The binder covers the β-sheet face of the small ribosomal subunit protein bS6 from candidate-phyla bacteria, along with a neighbouring loop. This surface has a hydrophobic middle bordered by charged side chains.

Target sequence: MSYELMLILKPLLPEDLKSKVLKKIENHLKNSKGKIDSQDVWGKRHLAYPIKKHDEGYYVVYQISIPSESATGFQHELKLMGDVLRYVLIRDENNKGINVGEHKQEKSRRL

Starting nanobody: DVQLQASGGGSVQAGGSLRLSCVASQNISNFILLGWYRQVPGSQRERVALIYEGASLAAGSVEGRFTISRDNAKNSIYLQMNNLKPEDSAVYYCRAYNGTTYWGQGTQVTVSS

Backbone model:
């Protein structure tokens, strides 16, 4: 089942820690029999309101494939990660052929 | 069930501006995510701008030129597009997510040199 995973991470993670956090997420996904189809890094942005006392957040969007029965367990792993300020996992549903953007976006791959 | 009606597309010369509008059939103030996406025929859809967790974001390719906003009183989402370039030509789709994804029908933007 294809999903869009939107993440907000803590804003001031050193680059090596940021890479470790992203690798942990990717490992949780692999352990849930899932894979990453694409990654779209938006970077650090100001928040309209503080999240866990942070005025900024680091935004990353993934397209992922994961068995539907594994999605809840994967989300539980994300909730345990202290460097993840927010996430939302959105199921890609075909709506009359206009739901054309839930698939891969290769041009912005920078990990 | 939510219907989204996109409008405001058209033809402009490079350097011009357009404002896209997306009117929802019901209140969207509590929606988790609002966004604008674009697609050129034969290509995958590209994320252009999002409102998520109270932050308004634009993709790097359009940052500084495009601004997403909302007017909850009018159940509307906007995309202000400035300094338009030929590579911005696409069909633009609005999106709203509240646990279910809703898409607008698309509005064509064509930017000529």
């Amino acid at each position: 089942m294809s999903y869009e995973l939107m993440l907000i991470l803590k804003p001031l993670l050193p680059e090596d820690l940021k890479s470790k956090v992203l690798k942990k997420i990717e490992n949780h996904l692999k352990n849930s029999k899932g894979k990453i189809d694409s990654q779209d890094v938006w970077g650090k942005r100001h928040l309209a309101y503080p999240i866990k006392k942070h005025d900024e957040g680091y935004y990353v969007v993934y397209q992922i494939s994961i068995p539907s029965e594994s999605a809840t367990g994967f989300q539980h792993e994300l909730k345990l990660m202290g460097d993840v300020l927010r996430y939302v996992l959105i199921r890609d549903e075909n709506n009359k052929g206009i739901n054309v953007g839930e698939h891969k976006q290769e041009k912005s791959r920078r990990l | 069930d939510v219907q989204l009606q996109a409008s405001g597309g058209g033809s402009v010369q490079a350097g011009g501006s357009l404002r896209l509008s997306c009117v929802a059939s019901q209140n969207i103030s509590n929606f988790i995510l609002l966004g604008w996406y674009r697609q050129v025929p034969g290509s995958q859809r590209e994320r252009v701008a999002l409102i998520y967790e109270g932050a308004s974001l634009a993709a790097g390719s359009v940052e500084g030129r495009f601004t997403i906003s909302r007017d909850n009183a009018k159940n509307s989402i906007y995309l202000q597009m400035n300094n338009l370039k030929p590579e911005d030509s696409a069909v633009y789709y609005c999106r709203a997510y509240n646990g279910t994804t809703y898409w607008g029908q698309g509005t064509q933007v064509t930017v000529s040199s």

Numbering runs sequentially along each chain, not by an antibody scheme. Every structure here, and every gain, loss or tie in binding, is computed rather than measured.

## Variant 1: L33V, Y97F

The binder's Leu33 (CDR1) rests on target Met6, and its Tyr97 (CDR3) on target Ile90. Predicted affinity is higher than for the starting design, making this the current lead. Val33 keeps Met6, Phe97 touches target Val88 as well as Ile90, and binder Glu53 gains a backbone hydrogen bond to target Ala48. The nanobody may simply seat better, though neither mutation can be credited alone.

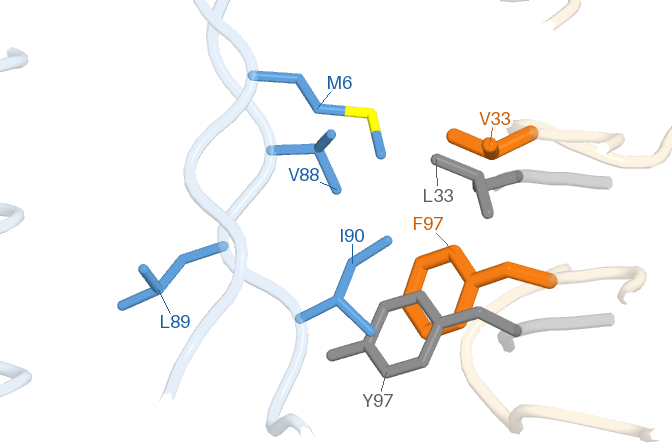
L33V and Y97F beside target Met6, Val88 and Ile90, with old side chains gray, new ones orange and target residues blue. Only one of the repeated predictions is pictured each time, with dashes for its possible hydrogen bonds; the description keeps to bonds found in a majority of the models.

## Variant 2: L50N, Y52T

In CDR2, Leu50 contacts target Met6 and Trp42, while Tyr52 lies against target Met6, Ile8, Tyr59 and Val88. The computed verdict is greatly reduced binding. No reliable pose emerges, but small polar side chains plausibly cover this greasy patch poorly.

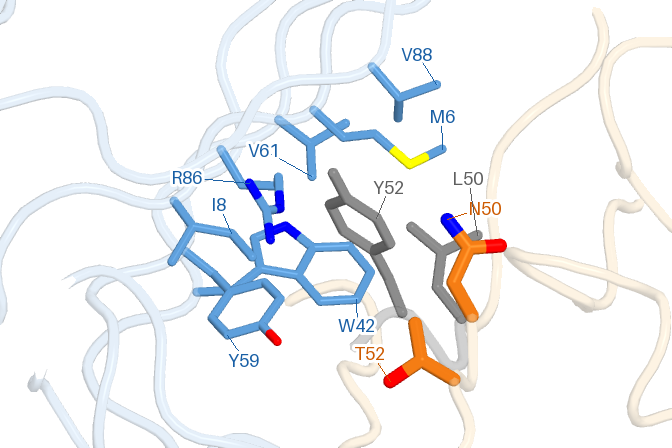
L50N and Y52T laid onto the earlier pose, near target Met6, Ile8, Trp42 and Tyr59.

## Variant 3: Y52F, L57Y

Binder Tyr52 sits mid-sheet, and Leu57 (CDR2) meets target Trp42, Arg45 and Tyr59. With this pair, modelled binding worsens. Both replacements keep their neighbours, and Phe52 adds target Tyr87, but binder Glu53 loses its backbone bond. The contacts offer no clear explanation.

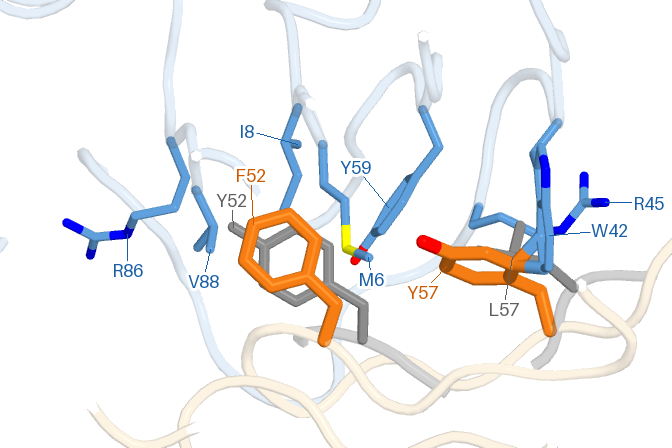
Y52F and L57Y with target Met6, Trp42, Arg45 and Tyr59.

## Variant 4: V33Y, L57A

Binder Val33 touches target Met6, and Leu57 spans target Trp42, Arg45 and Tyr59. The variant is predicted to bind far less favorably than the current lead. Tyr33 adds target Ile90, but Ala57 retains only Trp42, and framework Arg47 loses its bonds to target Asp40 and Gln63. Alanine probably leaves a gap, while the tyrosine may displace the binder.

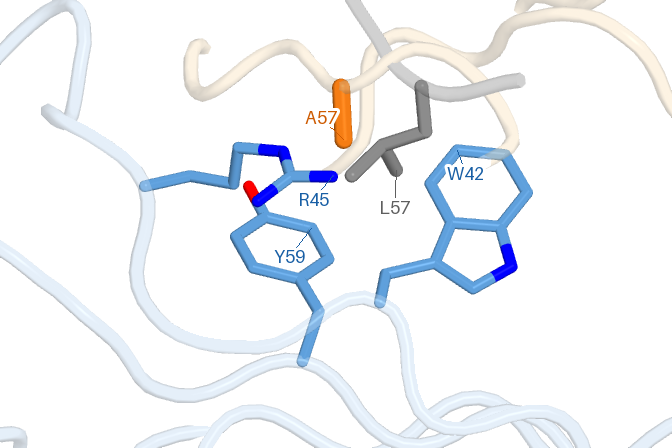
L57A with target Trp42, Arg45 and Tyr59.

## Variant 5: G54S, A55H

In CDR2, Gly54 grazes target His46 and Ala48, and Ala55 contacts target Arg45 and Tyr59. Expected affinity is much lower than the current lead's. His55 engages target Leu47 and Ala48, but binder Val33 and Leu50 both leave target Met6. Loop contact seems to come at the sheet's expense.

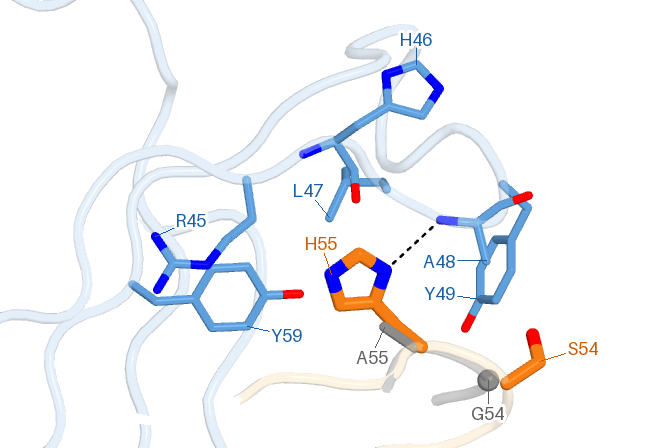
G54S and A55H near target Leu47, Ala48 and Tyr49, with the old binder laid onto the new pose.

## Variant 6: L50I, F97M

Binder Leu50 bridges target Met6 and Trp42, and Phe97 covers target Val88 and Ile90. The prediction is reduced binding. Ile50 loses Trp42 and Met97 loses Val88, suggesting that shape matters even among hydrophobic residues.

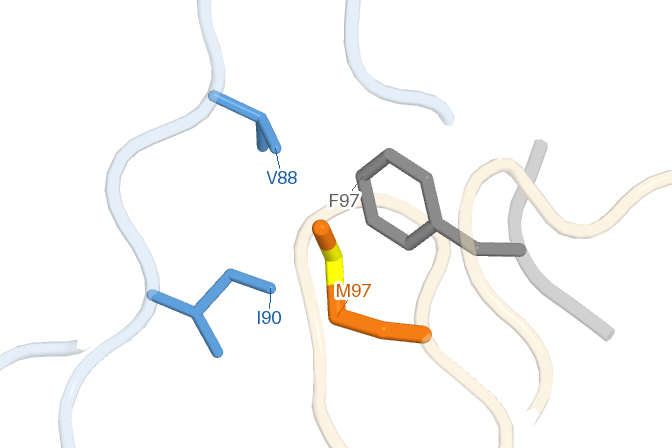
F97M with target Val88 and Ile90.

## Variant 7: L50R, F97G

The same binder residues change: Leu50, on target Met6 and Trp42, and Phe97, on target Val88 and Ile90. Here computed binding worsens sharply. Arg50 forms a salt bridge with target Glu4, Gly97 makes no lasting contact, and binder Val33 leaves Met6. The new charge pair apparently cannot replace the lost packing.

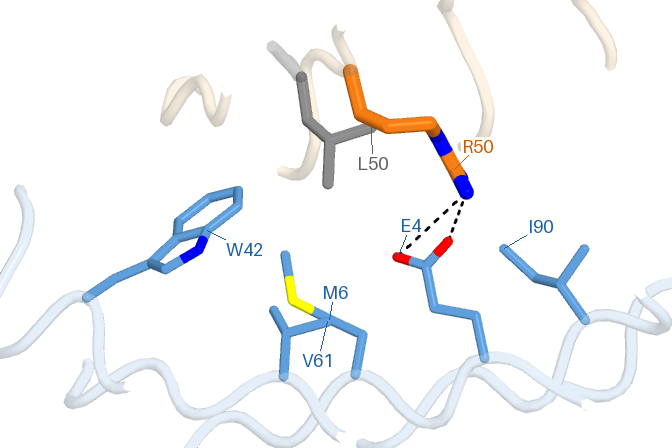
L50R with target Glu4, Met6 and Trp42.

## Variant 8: V33M, Y52L

Binder Val33 and Tyr52 share target Met6, with the tyrosine also reaching Ile8, Tyr59 and Val88. The modelled variant binds about as favorably as the current lead, which stays. Leu52 gives up Val88, but binder Ile32 picks it up and Met33 adds target Ile90, which may compensate.

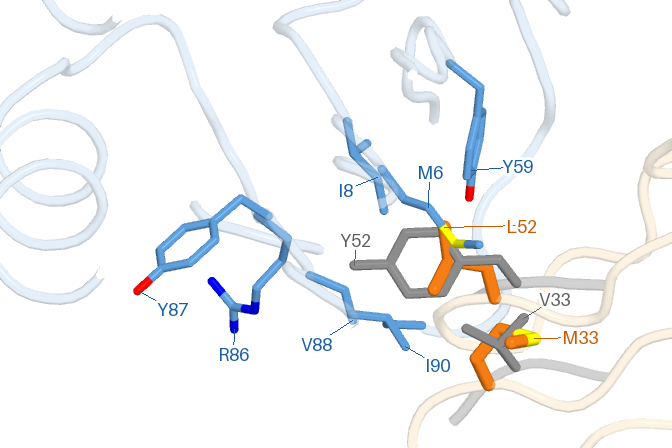
V33M and Y52L with target Met6, Ile8, Val88 and Ile90.

## Variant 9: A55I, F97Y

Binder Ala55 meets target Arg45 and Tyr59, while Phe97 lies on target Val88 and Ile90. Predicted affinity rises, and this becomes the current lead. Ile55 extends to target Leu47 and Ala48, and the restored Tyr97 keeps both of phenylalanine's partners. Better filling beside the loop is a likely contributor, though it is not tested alone.

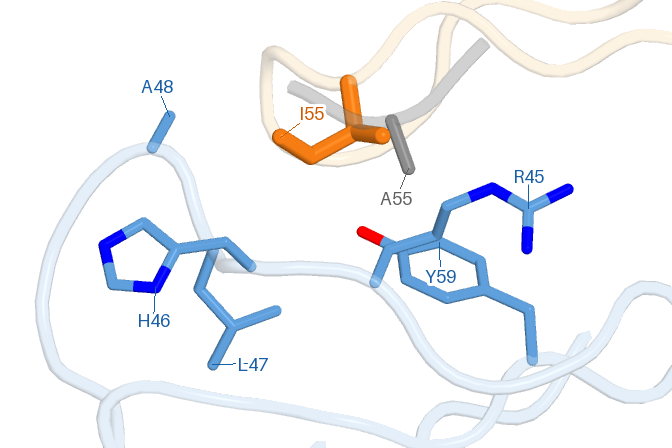
A55I with target Arg45, Leu47, Ala48 and Tyr59.

## Variant 10: Y52S, L57I

Besides its packing, binder Tyr52 now hydrogen-bonds to the backbone of target Val88. Binder Leu57 rests on target Trp42, Arg45 and Tyr59. The verdict is much weaker predicted binding. Ile57 preserves those partners, whereas Ser52 holds nothing steadily, so the missing ring is the likelier cause.

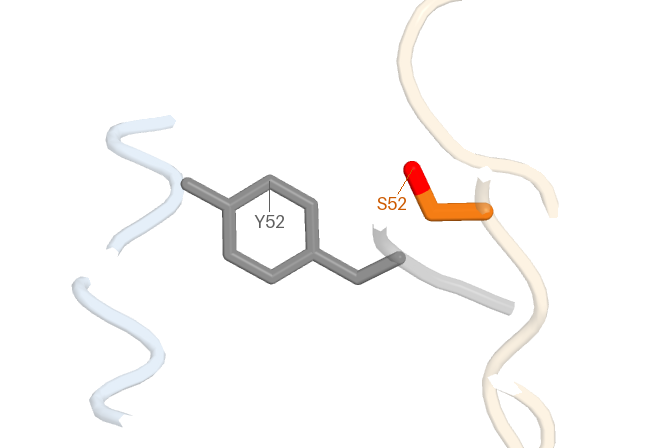
Y52S, with the old binder laid onto the new pose.

## Variant 11: Y52I, I55A

Binder Tyr52 occupies the sheet's middle, and Ile55 lies against the target loop and Tyr59. Changing both worsens modelled binding. Ile52 loses target Ile8 and Val88, and Ala55 keeps only Tyr59. Both sites are probably underfilled.

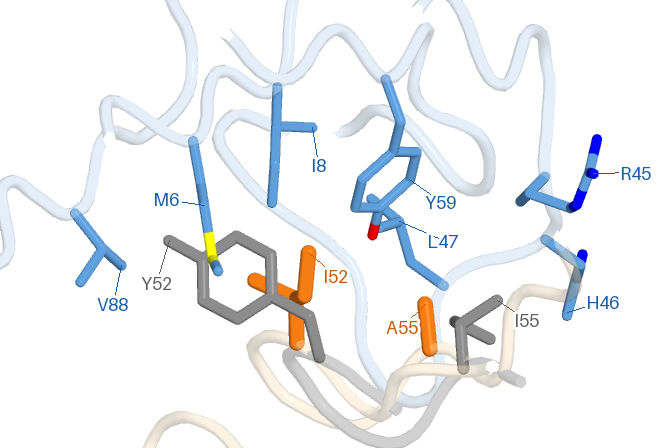
Y52I and I55A with target Ile8, Leu47, Tyr59 and Val88.

## Variant 12: V33I, L57M

Binder Val33 contacts target Met6, and Leu57 contacts target Trp42, Arg45 and Tyr59. From the simulations, this variant is expected to bind less favorably than the current lead. Both replacements keep their partners. Elsewhere, binder Tyr37 and Arg95 lose some packing while Arg47 gains some, leaving the cause unclear.

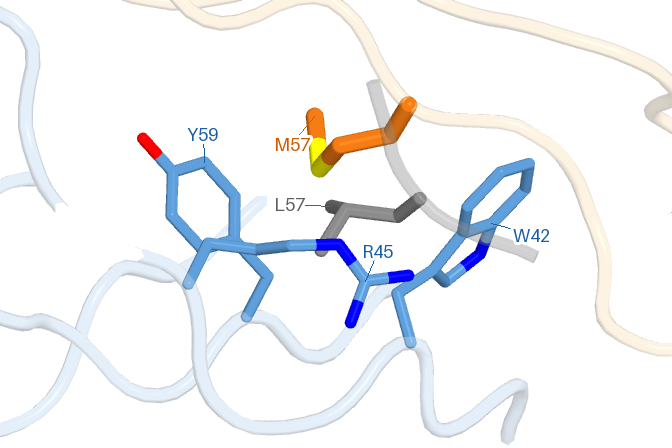
L57M with target Trp42, Arg45 and Tyr59.

## Variant 13: I55V, T100N

Binder Ile55 touches target Arg45, Leu47, Ala48 and Tyr59, while Thr100 (CDR3) has no stable partner. Computed affinity is higher, so both mutations join the current lead. Val55 drops Ala48, Asn100 remains unengaged, and binder Val33 gains target Ile90. The smaller valine may let the binder settle better, but the asparagine could also contribute.

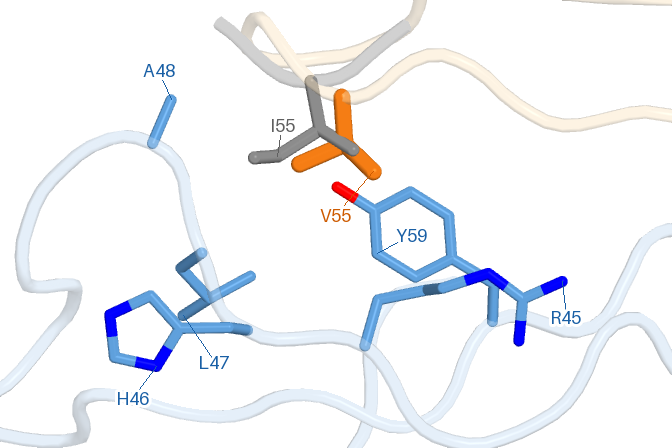
I55V with target Arg45, Leu47, Ala48 and Tyr59.

## Variant 14: L50I, G54D

Binder Leu50 lies on target Met6 and Trp42, and Gly54 brushes target Ala48. The prediction is essentially unchanged binding, and neither mutation is kept. Ile50 holds both partners this time, and Asp54 meets target Tyr49, perhaps offsetting binder Ala59's departure from Trp42.

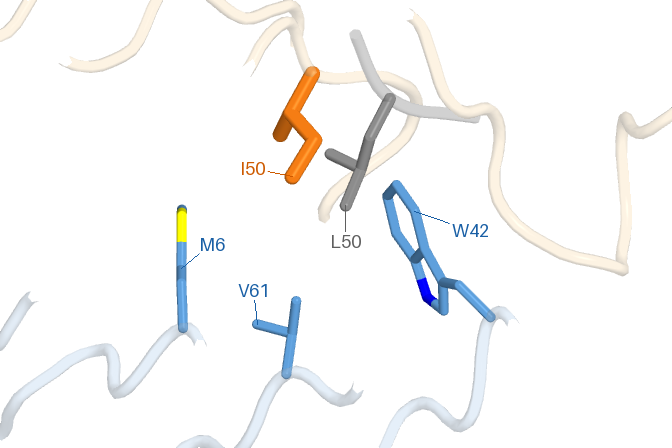
L50I with target Met6, Trp42 and Val61.

## Variant 15: R95A, G99P

In CDR3, Arg95 forms a salt bridge with target Glu4 and leans on Ile90, while Gly99 makes no persistent contact. With these mutations, modelled binding worsens. Neither new residue engages the target. Losing the charge pair is a plausible cause, although proline may also distort the loop.

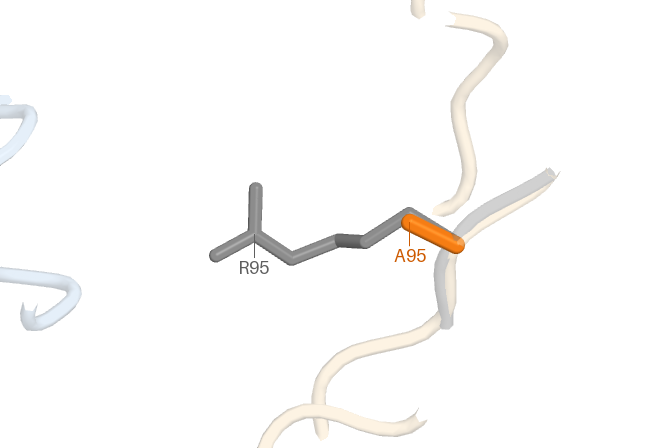
R95A, with the old binder laid onto the new pose.

## Variant 16: Y52F, R95P

In the current lead, Tyr52 hydrogen-bonds to the backbone of target Tyr87 and Val88, and Arg95 pairs with target Glu4. The variant is predicted to bind less favorably. Phe52 stays packed but lacks the hydroxyl for those bonds, and Pro95 loses touch with the target. Either loss could matter.

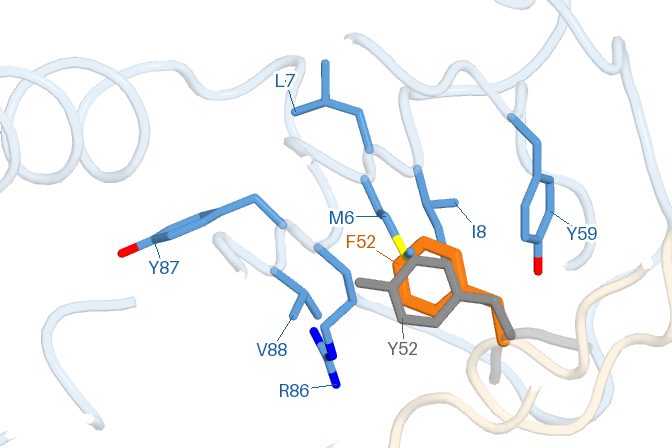
Y52F with target Met6, Ile8, Tyr87 and Val88.

## Variant 17: N100W, T101S

In CDR3, Asn100 has no regular partner, and Thr101 skims target Ile90, Arg91 and Gly97. Predicted affinity is similar, so the current lead stays. Trp100 reaches target Lys104 and Gln105, but binder Val33 loses Ile90 and Tyr97 loses target Val88. The peripheral gain may just balance these losses.

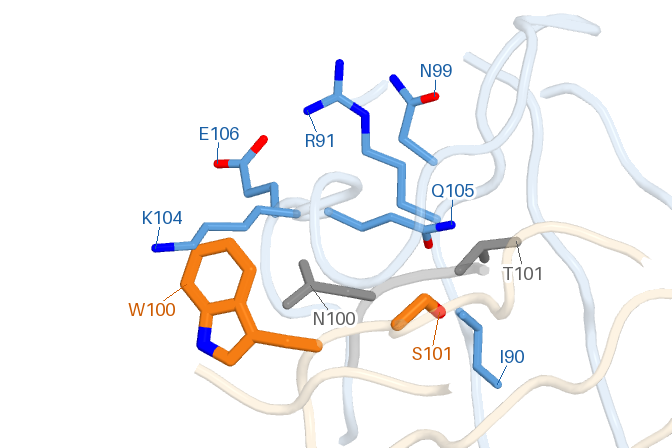
N100W and T101S with target Ile90, Lys104 and Gln105.

## The resulting design

The best design overall is variant 13, which differs from the start by L33V, A55V and T100N and is predicted to bind far better.

Final sequence: DVQLQASGGGSVQAGGSLRLSCVASQNISNFIVLGWYRQVPGSQRERVALIYEGVSLAAGSVEGRFTISRDNAKNSIYLQMNNLKPEDSAVYYCRAYNGNTYWGQGTQVTVSS

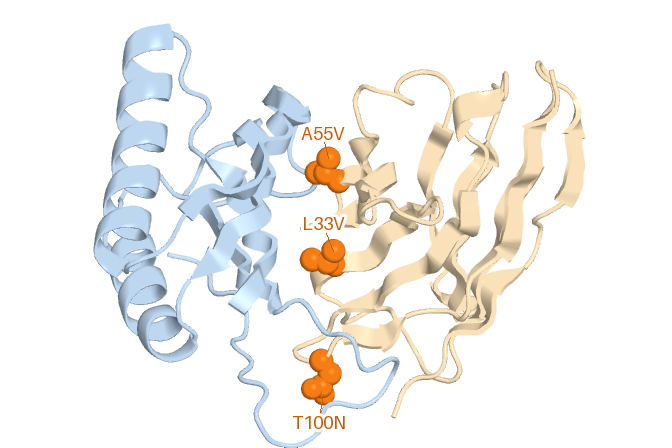
The final complex, with the target pale blue, the binder pale orange and side chains that differ from the start as orange spheres.

Because the mutations come in pairs, the preference at any one position is an inference. The predictions favor hydrophobic coverage of target Met6, Ile8, Trp42, Tyr59, Val88 and Ile90. Binder position 52 is central, and tyrosine supplies both packing and hydrogen bonds to the target backbone. Of its replacements, only leucine, paired with Met33, holds level.

Around it, the favored binder has a compact valine at 33, leucine at 57, leucine or possibly isoleucine at 50, and an aromatic ring at 97. Valine or isoleucine at 55 suits the site beside target Leu47. At the acidic edge, the models favor keeping binder Arg47 against target Glu4 and Asp40, with binder Arg95 and Tyr37 also engaging Glu4.

The predictions argue against small polar residues at 52, polar or charged ones at 50, cutting back 57, 95 or 97, and gaining loop contacts at the cost of packing on target Met6.